An isoleucine on a strand near the target's N-terminus is the most distinctive residue of this site, offering a binder both a greasy side chain and a backbone free to hydrogen-bond. The target is an addiction module toxin of the RelE/StbE family from Cytophagales, and the binder is a nanobody of 125 residues.

Target sequence: MNLYKITITRSASKELKKLPRKVNNQLIPLIKGLAIDPRPASSSKLRGNNQYWRIRSGNYRIIYSIDDHVQIIDIIKIGHRKDVYRD

Starting nanobody: QVQLVESGGGLVQTGGSLRLSCAASGRTFSLYLMGWFRQAPGKEREFVSSISTSDGSTFYANSVKGRFTISRDNAKNTVYLQMNSLKAEDTAVYYCAASVIRGDFGGDADFYFYWGQGTQVTVSS

The two are predicted to dock like this:
């Protein structure tokens, strides 16, 4: 089983650091798990953005893209469901 | 899928020097970051230093800046930690760590995928 490489944008990294520790403990394992399975059961493809996917964890969302050819995942945005879809 | 093996630990007097090595084997092509953490008895594991495998950028904890130097041998998938001017508070088990995650996560141990078994560094006063 090949691992995907993961890149986190500076913006997403800063948002993750601002979240409460309990939320971070919930989200970081999900991010690490994408290296093994880029399309877990909790993920879905976003409409209107042909390349973006979403993982849900409680009230929080992780927005990411998958490039299967080079096996790279890019974490684009992390945040509360009310905020993460803006911009 | 990646294994990390530390070496170079030992007993040294204050003001002395040690050089730690960490050899990576397995699917090392996937690594973006390698580095060092340490854990003293009764304390949480803390970040020491890391180096990016992609551009060679280095990062240091404030407590070791100017005394420790991290470097990488690209051909051997090995990172080194040159520790100079050692102090009693540097006494700890030193762990090599590596990640497939690239990003500015401030040395957060939770972002590291692979860990060595650790090597003891003891600085006697």
């Amino acid at each position: 089983m090949n691992l995907y490489k993961i890149t986190i944008t500076r913006s997403a990294s800063k948002e993750l650091k601002k979240l409460p520790r309990k939320v971070n403990n919930q989200l970081i394992p999900l991010i690490k798990g994408l290296a093994i399975d880029p399309r877990p059961a909790s993920s879905s493809k976003l409409r209107g953005n042909n390349q973006y996917w979403r993982i849900r964890s409680g009230n929080y969302r992780i927005i990411y893209s998958i490039d299967d050819h080079v096996q790279i995942i890019d974490i684009i945005k992390i945040g509360h469901r009310k905020d993460v879809y803006r911009d | 899928q990646v294994q990390l093996v530390e070496s170079g630990g030992g007993l040294v007097q204050t003001g002395g020097s040690l050089r730690l090595s960490c050899a990576a084997s397995g699917r090392t092509f996937s690594l973006y970051l390698m580095g060092w953490f340490r854990q003293a008895p009764g304390k949480e594991r803390e970040f020491v230093s890391s180096i990016s495998t992609s551009d060679g950028s280095t990062f240091y904890a404030n407590s070791v800046k100017g005394r420790f130097t991290i470097s990488r041998d690209n051909a051997k998938n090995t990172v080194y930690l040159q520790m100079n001017s050692l102090k009693a508070e540097d006494t700890a088990v030193y762990y090599c760590a590596a990640s497939v995650i690239r990003g500015d996560f401030g040395g957060d141990a939770d972002f590291y995928f692979y860990w060595g078994q650790g090597t003891q560094v003891t600085v006697s006063s």

Residues are numbered sequentially along each chain, without an antibody numbering scheme. The isoleucine is I6, in the target's K5–I8 strand, and helices alongside supply L16, K17, I28, K32 and A35. The nanobody starts with CDR3 paired to the strand and reaching over the helices, and with CDR1 beside the target's N2 and K5.

All structures and outcomes here are computed, and only experiments could confirm the predicted effects on binding. Each round edits the baseline, meaning the best design so far.

## Round 1: F113M

F113M, in CDR3, ranks far better and becomes the baseline. The phenylalanine lies against the target's K32 and A35, whereas methionine touches only K32, and the binder's R27 also loses its hydrogen bond to the target's N2. A flexible chain may fit along the lysine's hydrocarbon stem more comfortably than a rigid ring, but the contacts alone do not explain the gain.

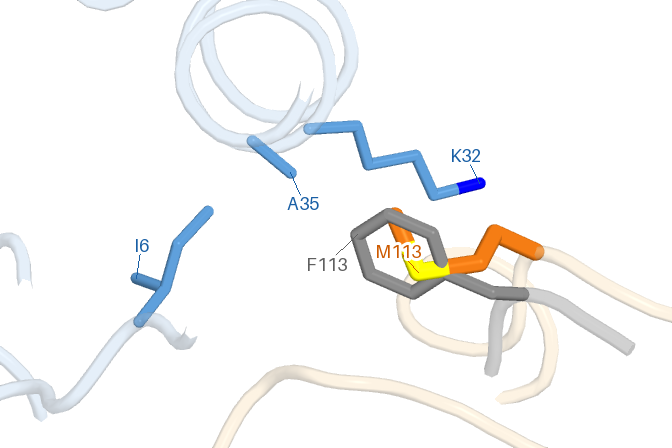
F113M beside target I6, K32 and A35, with the old side chain gray, the new one orange and target residues blue. The close-ups each come from a single predicted structure, whose polar contacts are dashed; only those that persist from model to model count as bonds in the text.

## Round 2: F111V

With F111V, also in CDR3, the design ranks far worse. The phenylalanine rests on the target's helical residues L16 and I28, and with valine the binder has no reliably predicted placement. Valine is hydrophobic too, but probably too short to cover this patch.

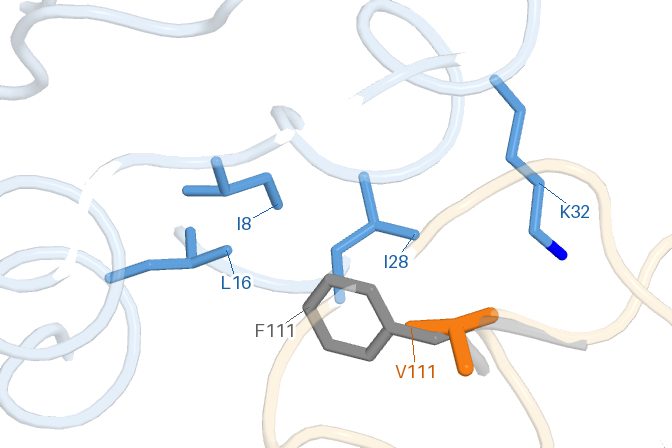
F111V with target I8, L16, I28 and K32.

## Round 3: R102K/F111R

The CDR3 pair R102K/F111R ranks far worse. In the baseline, R102 bonds backbone to backbone with the target's I6 and I8 and leans on T7, while F111 covers L16 and I28. The variant cannot be docked with confidence. A charge on that nonpolar patch is a plausible cause, though the two edits cannot be separated.

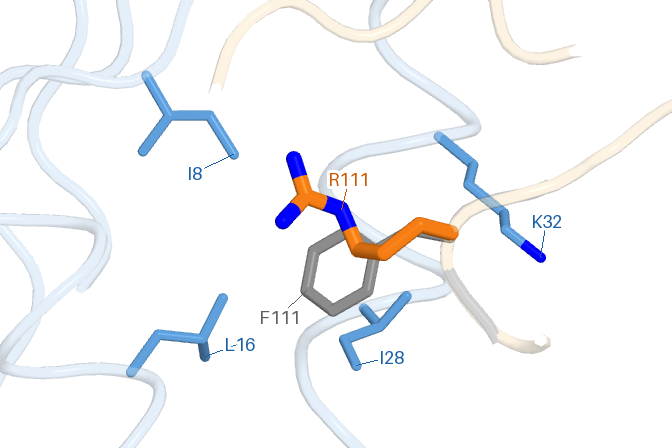
F111R near target I8, L16, I28 and K32, with the variant laid onto the earlier design's pose.

## Round 4: R102N

R102N also ranks far worse. Asparagine preserves the backbone bonds to the target's I6 and I8 but loses the packing against T7, and a new contact between the binder's Y32 and I6 does not compensate. Backbone pairing alone seems insufficient, and the position may need a longer side chain to lie across the strand.

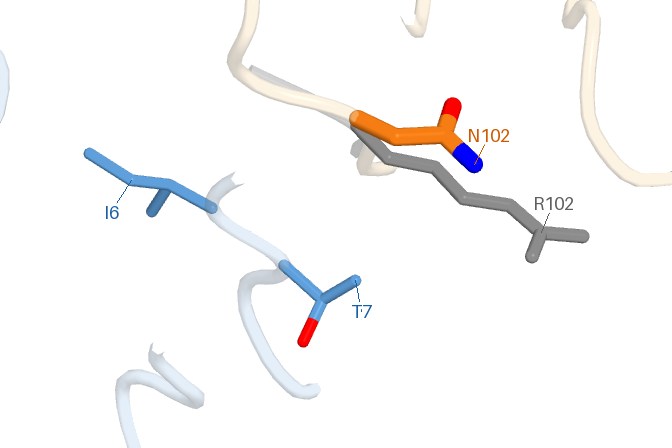
R102N next to target I6 and T7.

## Round 5: V100L

V100L, in CDR3, ranks better and is carried forward with F113M. Valine contributes only a backbone bond to the target's I6. Leucine retains it and also reaches the target's L3 and A35, so its extra carbon probably buries more nonpolar surface without disturbing the strand pairing.

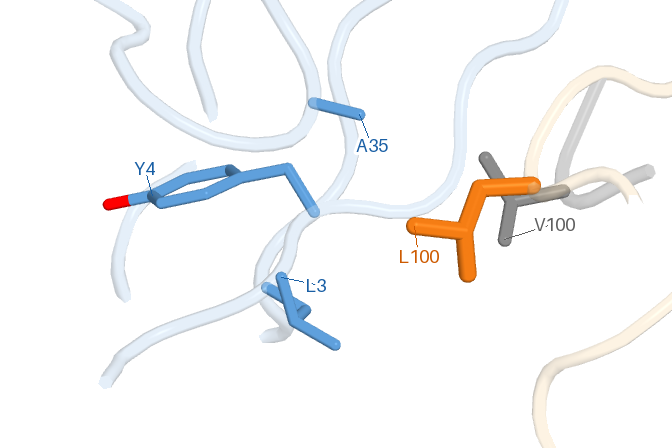
V100L with target L3, Y4 and A35.

## Round 6: Y32F

Removing a CDR1 hydroxyl with Y32F gives a design that ranks far worse. Tyrosine only grazes the target's L3, while phenylalanine settles against K5 and T7.

Other binder residues shift too. R27 gains packing on L3, R102 a backbone bond to I8, and D104 a backbone bond to K17. R102 also leaves the like-charged K5, against which it packs in this baseline, and F105 loses I8. The rearrangement may be costly, but these mixed changes give no clear cause.

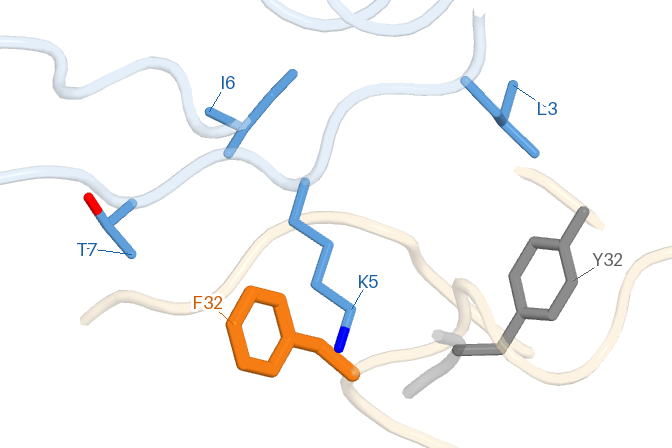
Y32F near target L3, K5, I6 and T7.

## Round 7: I101R/F111Y

I101R/F111Y, both in CDR3, ranks far worse. The baseline's I101 nestles against the target's I6, I8 and K32, with F111 on L16 and I28, and the variant has no dependable binding geometry. Both edits bring polar groups into largely hydrophobic surroundings, so either could be responsible.

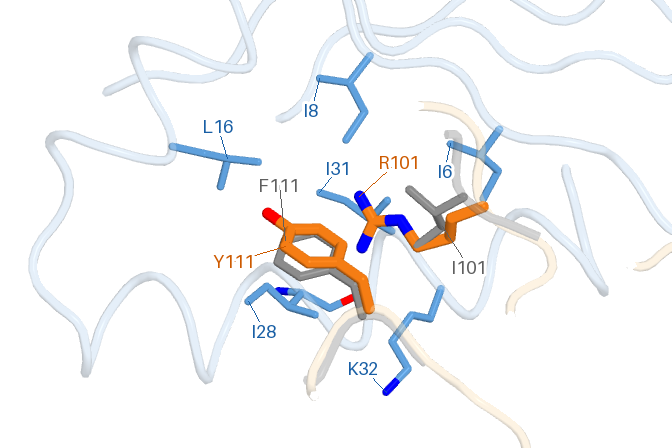
I101R/F111Y among target I6, I8, L16, I28, I31 and K32, with the variant laid onto the earlier design's pose.

## Round 8: Y32F/R102E

Combining Y32F in CDR1 with R102E in CDR3 ranks better, and both edits join the baseline. This time F32 merely brushes the target's L3, as tyrosine does. E102 keeps arginine's packing on K5 and its backbone bond to I6, but no longer holds a positive charge near the lysine. The binder's D110 loses a salt bridge to the target's R21.

Since Y32F alone ranks far worse, R102E appears to make the difference in this pairing, although it is never tested by itself. Glutamate plausibly relieves repulsion while retaining reach that asparagine lacks, even though no salt bridge to K5 appears.

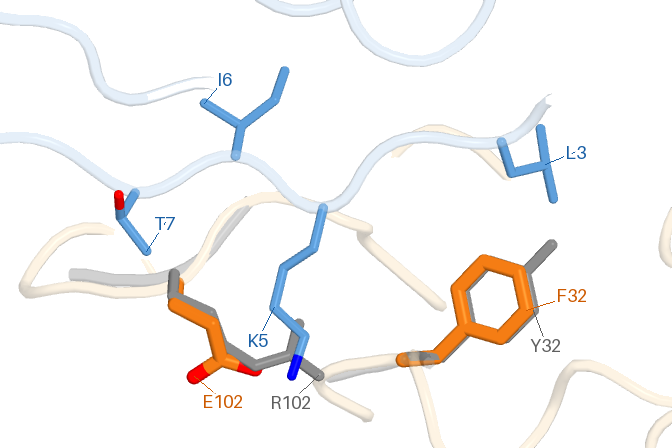
Y32F/R102E with target L3, K5, I6 and T7.

## Round 9: F111I

Back in CDR3, F111I ranks far worse. Phenylalanine's packing on the target's L16 and I28 gives way to a glancing contact with K32. Together with the valine result, this suggests that the patch needs the reach and broad face of a ring as well as hydrophobicity.

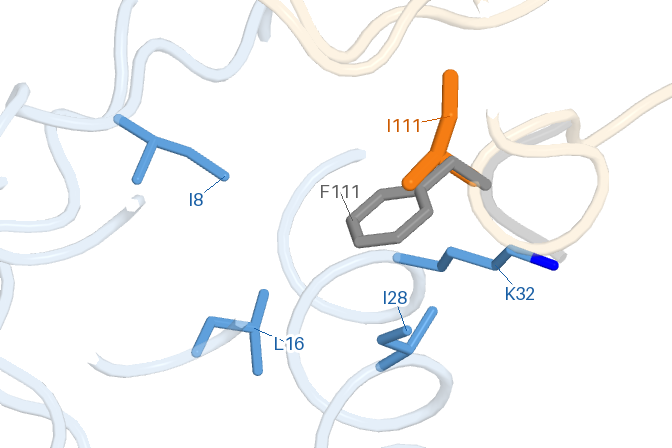
F111I beside target I8, L16, I28 and K32.

## Round 10: Y112A

The neighboring CDR3 edit, Y112A, ranks far worse. The residue's backbone hydrogen bond to the target's K32 survives, but the binder's F105 loses I8, S13 and L16, while F111 gains I8. The tyrosine side chain may therefore act indirectly, by supporting the shape of the loop.

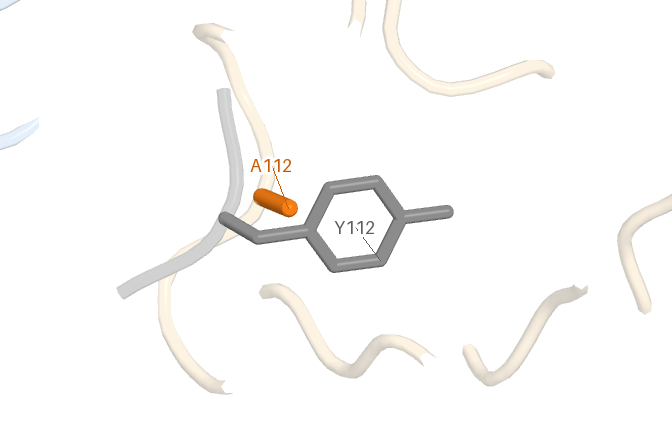
Y112A, with no target residue close enough to be drawn.

## Round 11: F105M

With F105M in CDR3, the design ranks worse. Phenylalanine spans the target's I8, S13, L16 and K17, whereas methionine keeps only S13 and K17. The binder's E102 gains a backbone bond to I8, which apparently does not offset the lost hydrophobic packing.

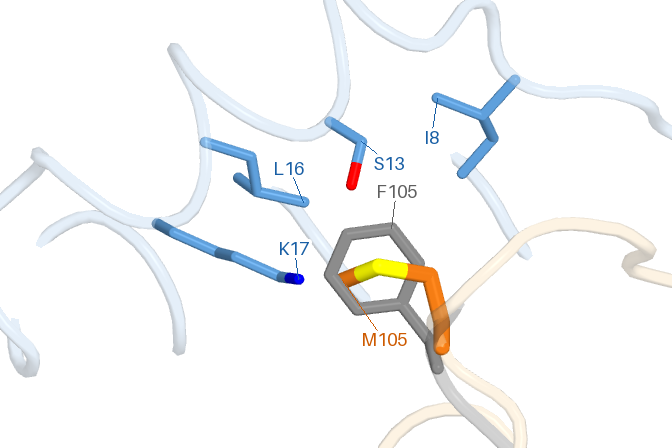
F105M with target I8, S13, L16 and K17.

## Round 12: T53S/F111I

T53S/F111I, which edits CDR2 and CDR3, ranks far worse. Serine, like threonine, hardly meets the target's K5. I111 again leaves L16 and I28 and only skims K32, while the binder's D104 gains a backbone bond to K17. F111I fares similarly alone, so it probably accounts for the drop, and T53S offers no rescue.

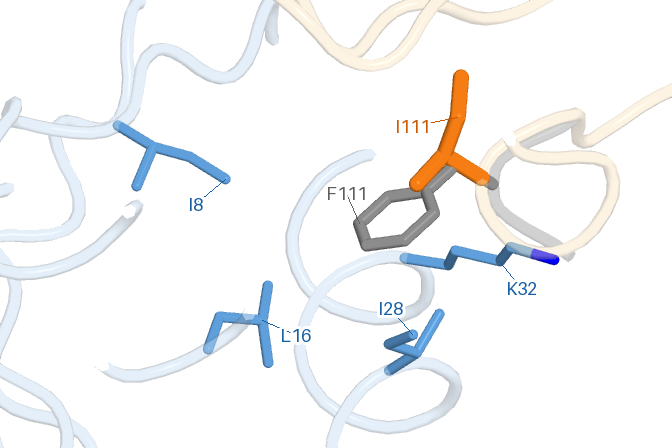
F111I near target I8, L16, I28 and K32.

## Round 13: L31I

L31I, in CDR1, ranks about the same, and the baseline stays. Both isomers make only marginal contact with the target's K5, so their branching likely matters little. The binder's D108 and D110 gain salt bridges to the target's R21 without evident benefit.

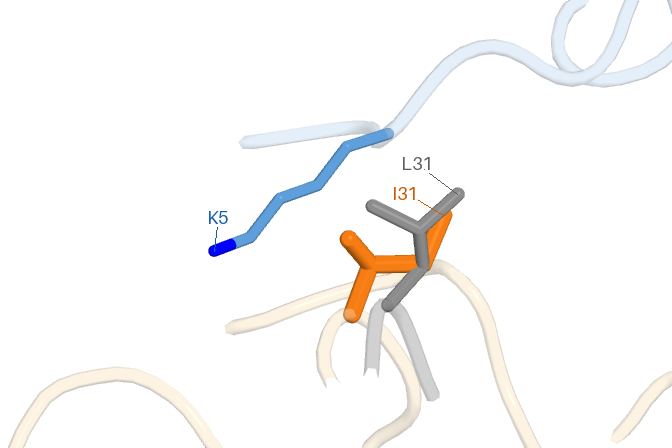
L31I beside target K5.

## Round 14: D108N

The ranking is essentially unchanged by D108N in CDR3, and the edit is not kept. Neither aspartate nor asparagine holds a consistent contact with the target, so this charge appears dispensable.

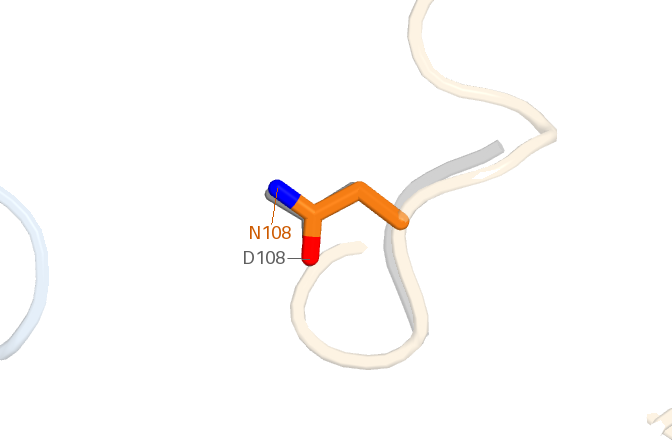
D108N, with no target residue near enough to show.

## Round 15: L31I/D108N

Together, L31I/D108N rank about level with the baseline, which stands. I31 still only grazes the target's K5, and N108 finds no stable partner. The two peripheral edits seem as neutral combined as apart.

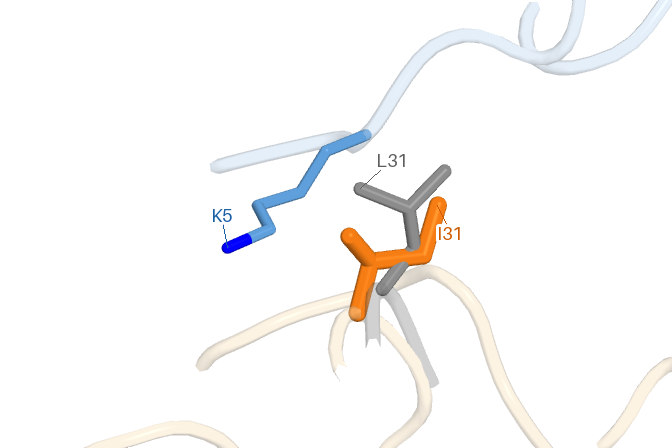
L31I next to target K5.

## Round 16: F105V

F105V ranks about the same and is not adopted. Of the ring's target partners, I8, S13, L16 and K17, valine keeps only I8. Elsewhere in CDR3, E102 gains a backbone bond to I8, D104 a backbone bond to K17, and D110 a salt bridge to R21. These additions may compensate for the smaller side chain.

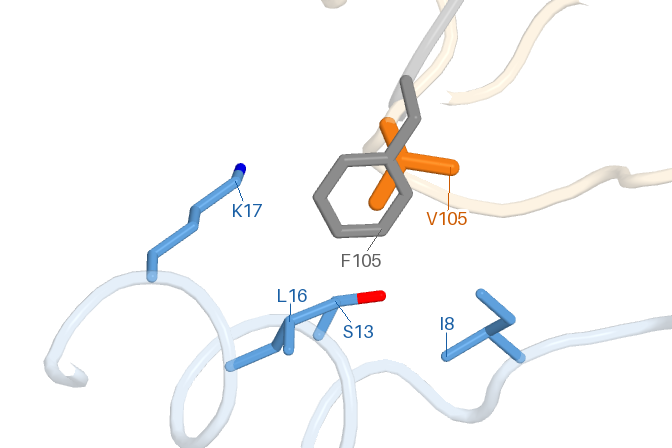
F105V with target I8, S13, L16 and K17.

## Round 17: I101F

Enlarging a CDR3 residue with I101F ranks worse. Phenylalanine retains isoleucine's contacts with the target's I6 and I8 and adds I31 and K32. The binder's L31 now packs on K5, but D104 loses its salt bridge to K17. The ring may crowd the space and displace the loop, outweighing its wider contact.

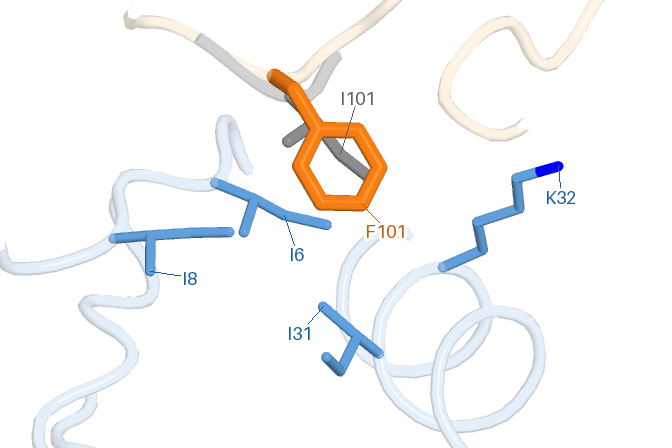
I101F among target I6, I8, I31 and K32.

## Round 18: F105T

F105T leaves the ranking about where it is, and the baseline is retained. Threonine only brushes the target's I8 and S13, giving up the ring's packing there and on L16 and K17. As with valine, the binder's E102 and D104 gain backbone bonds to I8 and K17, respectively. Lost packing alone therefore cannot explain methionine's result. Short, branched side chains may let the loop settle closer, allowing the D104 bond that the methionine variant lacks.

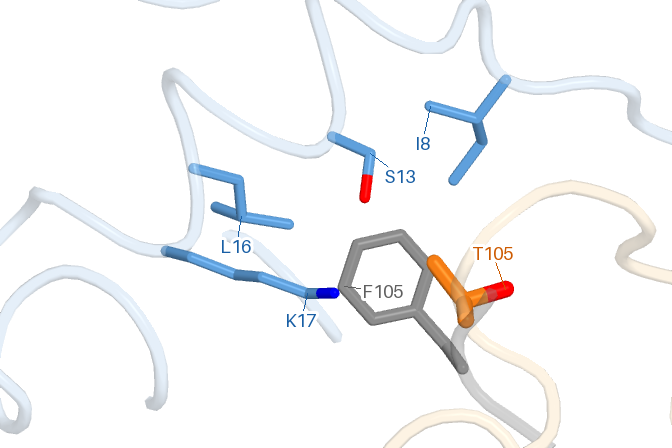
F105T beside target I8, S13, L16 and K17.

## What the target wants from a binder

The best design is the round 8 baseline, Y32F/V100L/R102E/F113M. It ranks far better than the start, and its interface is predicted with confidence.

Final nanobody: QVQLVESGGGLVQTGGSLRLSCAASGRTFSLFLMGWFRQAPGKEREFVSSISTSDGSTFYANSVKGRFTISRDNAKNTVYLQMNSLKAEDTAVYYCAASLIEGDFGGDADFYMYWGQGTQVTVSS

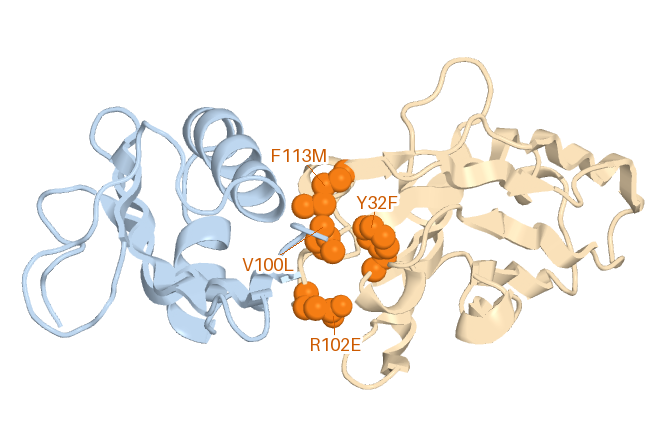
The whole final complex, with the target pale blue, the binder pale orange and side chains that differ from the start as orange spheres.

The predictions favor a CDR3 that pairs with the target's backbone at I6, through binder positions 100 and 102, and covers the adjoining hydrophobic surface. Leucine at 100 reaches L3 and A35, and isoleucine at 101 suits I6 and I8 better than a bulkier ring. At 102, glutamate is favored beside the target's K5, at least in the company of F32.

Over the helices, the models favor phenylalanine at binder position 111, on L16 and I28, and every variant replacing it ranks far worse. They also favor keeping tyrosine at 112, apparently for loop support, and placing methionine at 113 against K32. The binder's D104 pairs with K17, and D110 contacts I28 and K32, though neither is tested by an edit. Position 105 accepts phenylalanine, valine or threonine, while 31 and 108 tolerate the conservative swaps tried.

The predictions argue against smaller aliphatic residues at 111, alanine at 112, asparagine at 102, methionine at 105, phenylalanine at 101, and Y32F while arginine remains at 102. Charged or polar replacements at 101 and 111 also look unfavorable, although that evidence comes only from paired edits.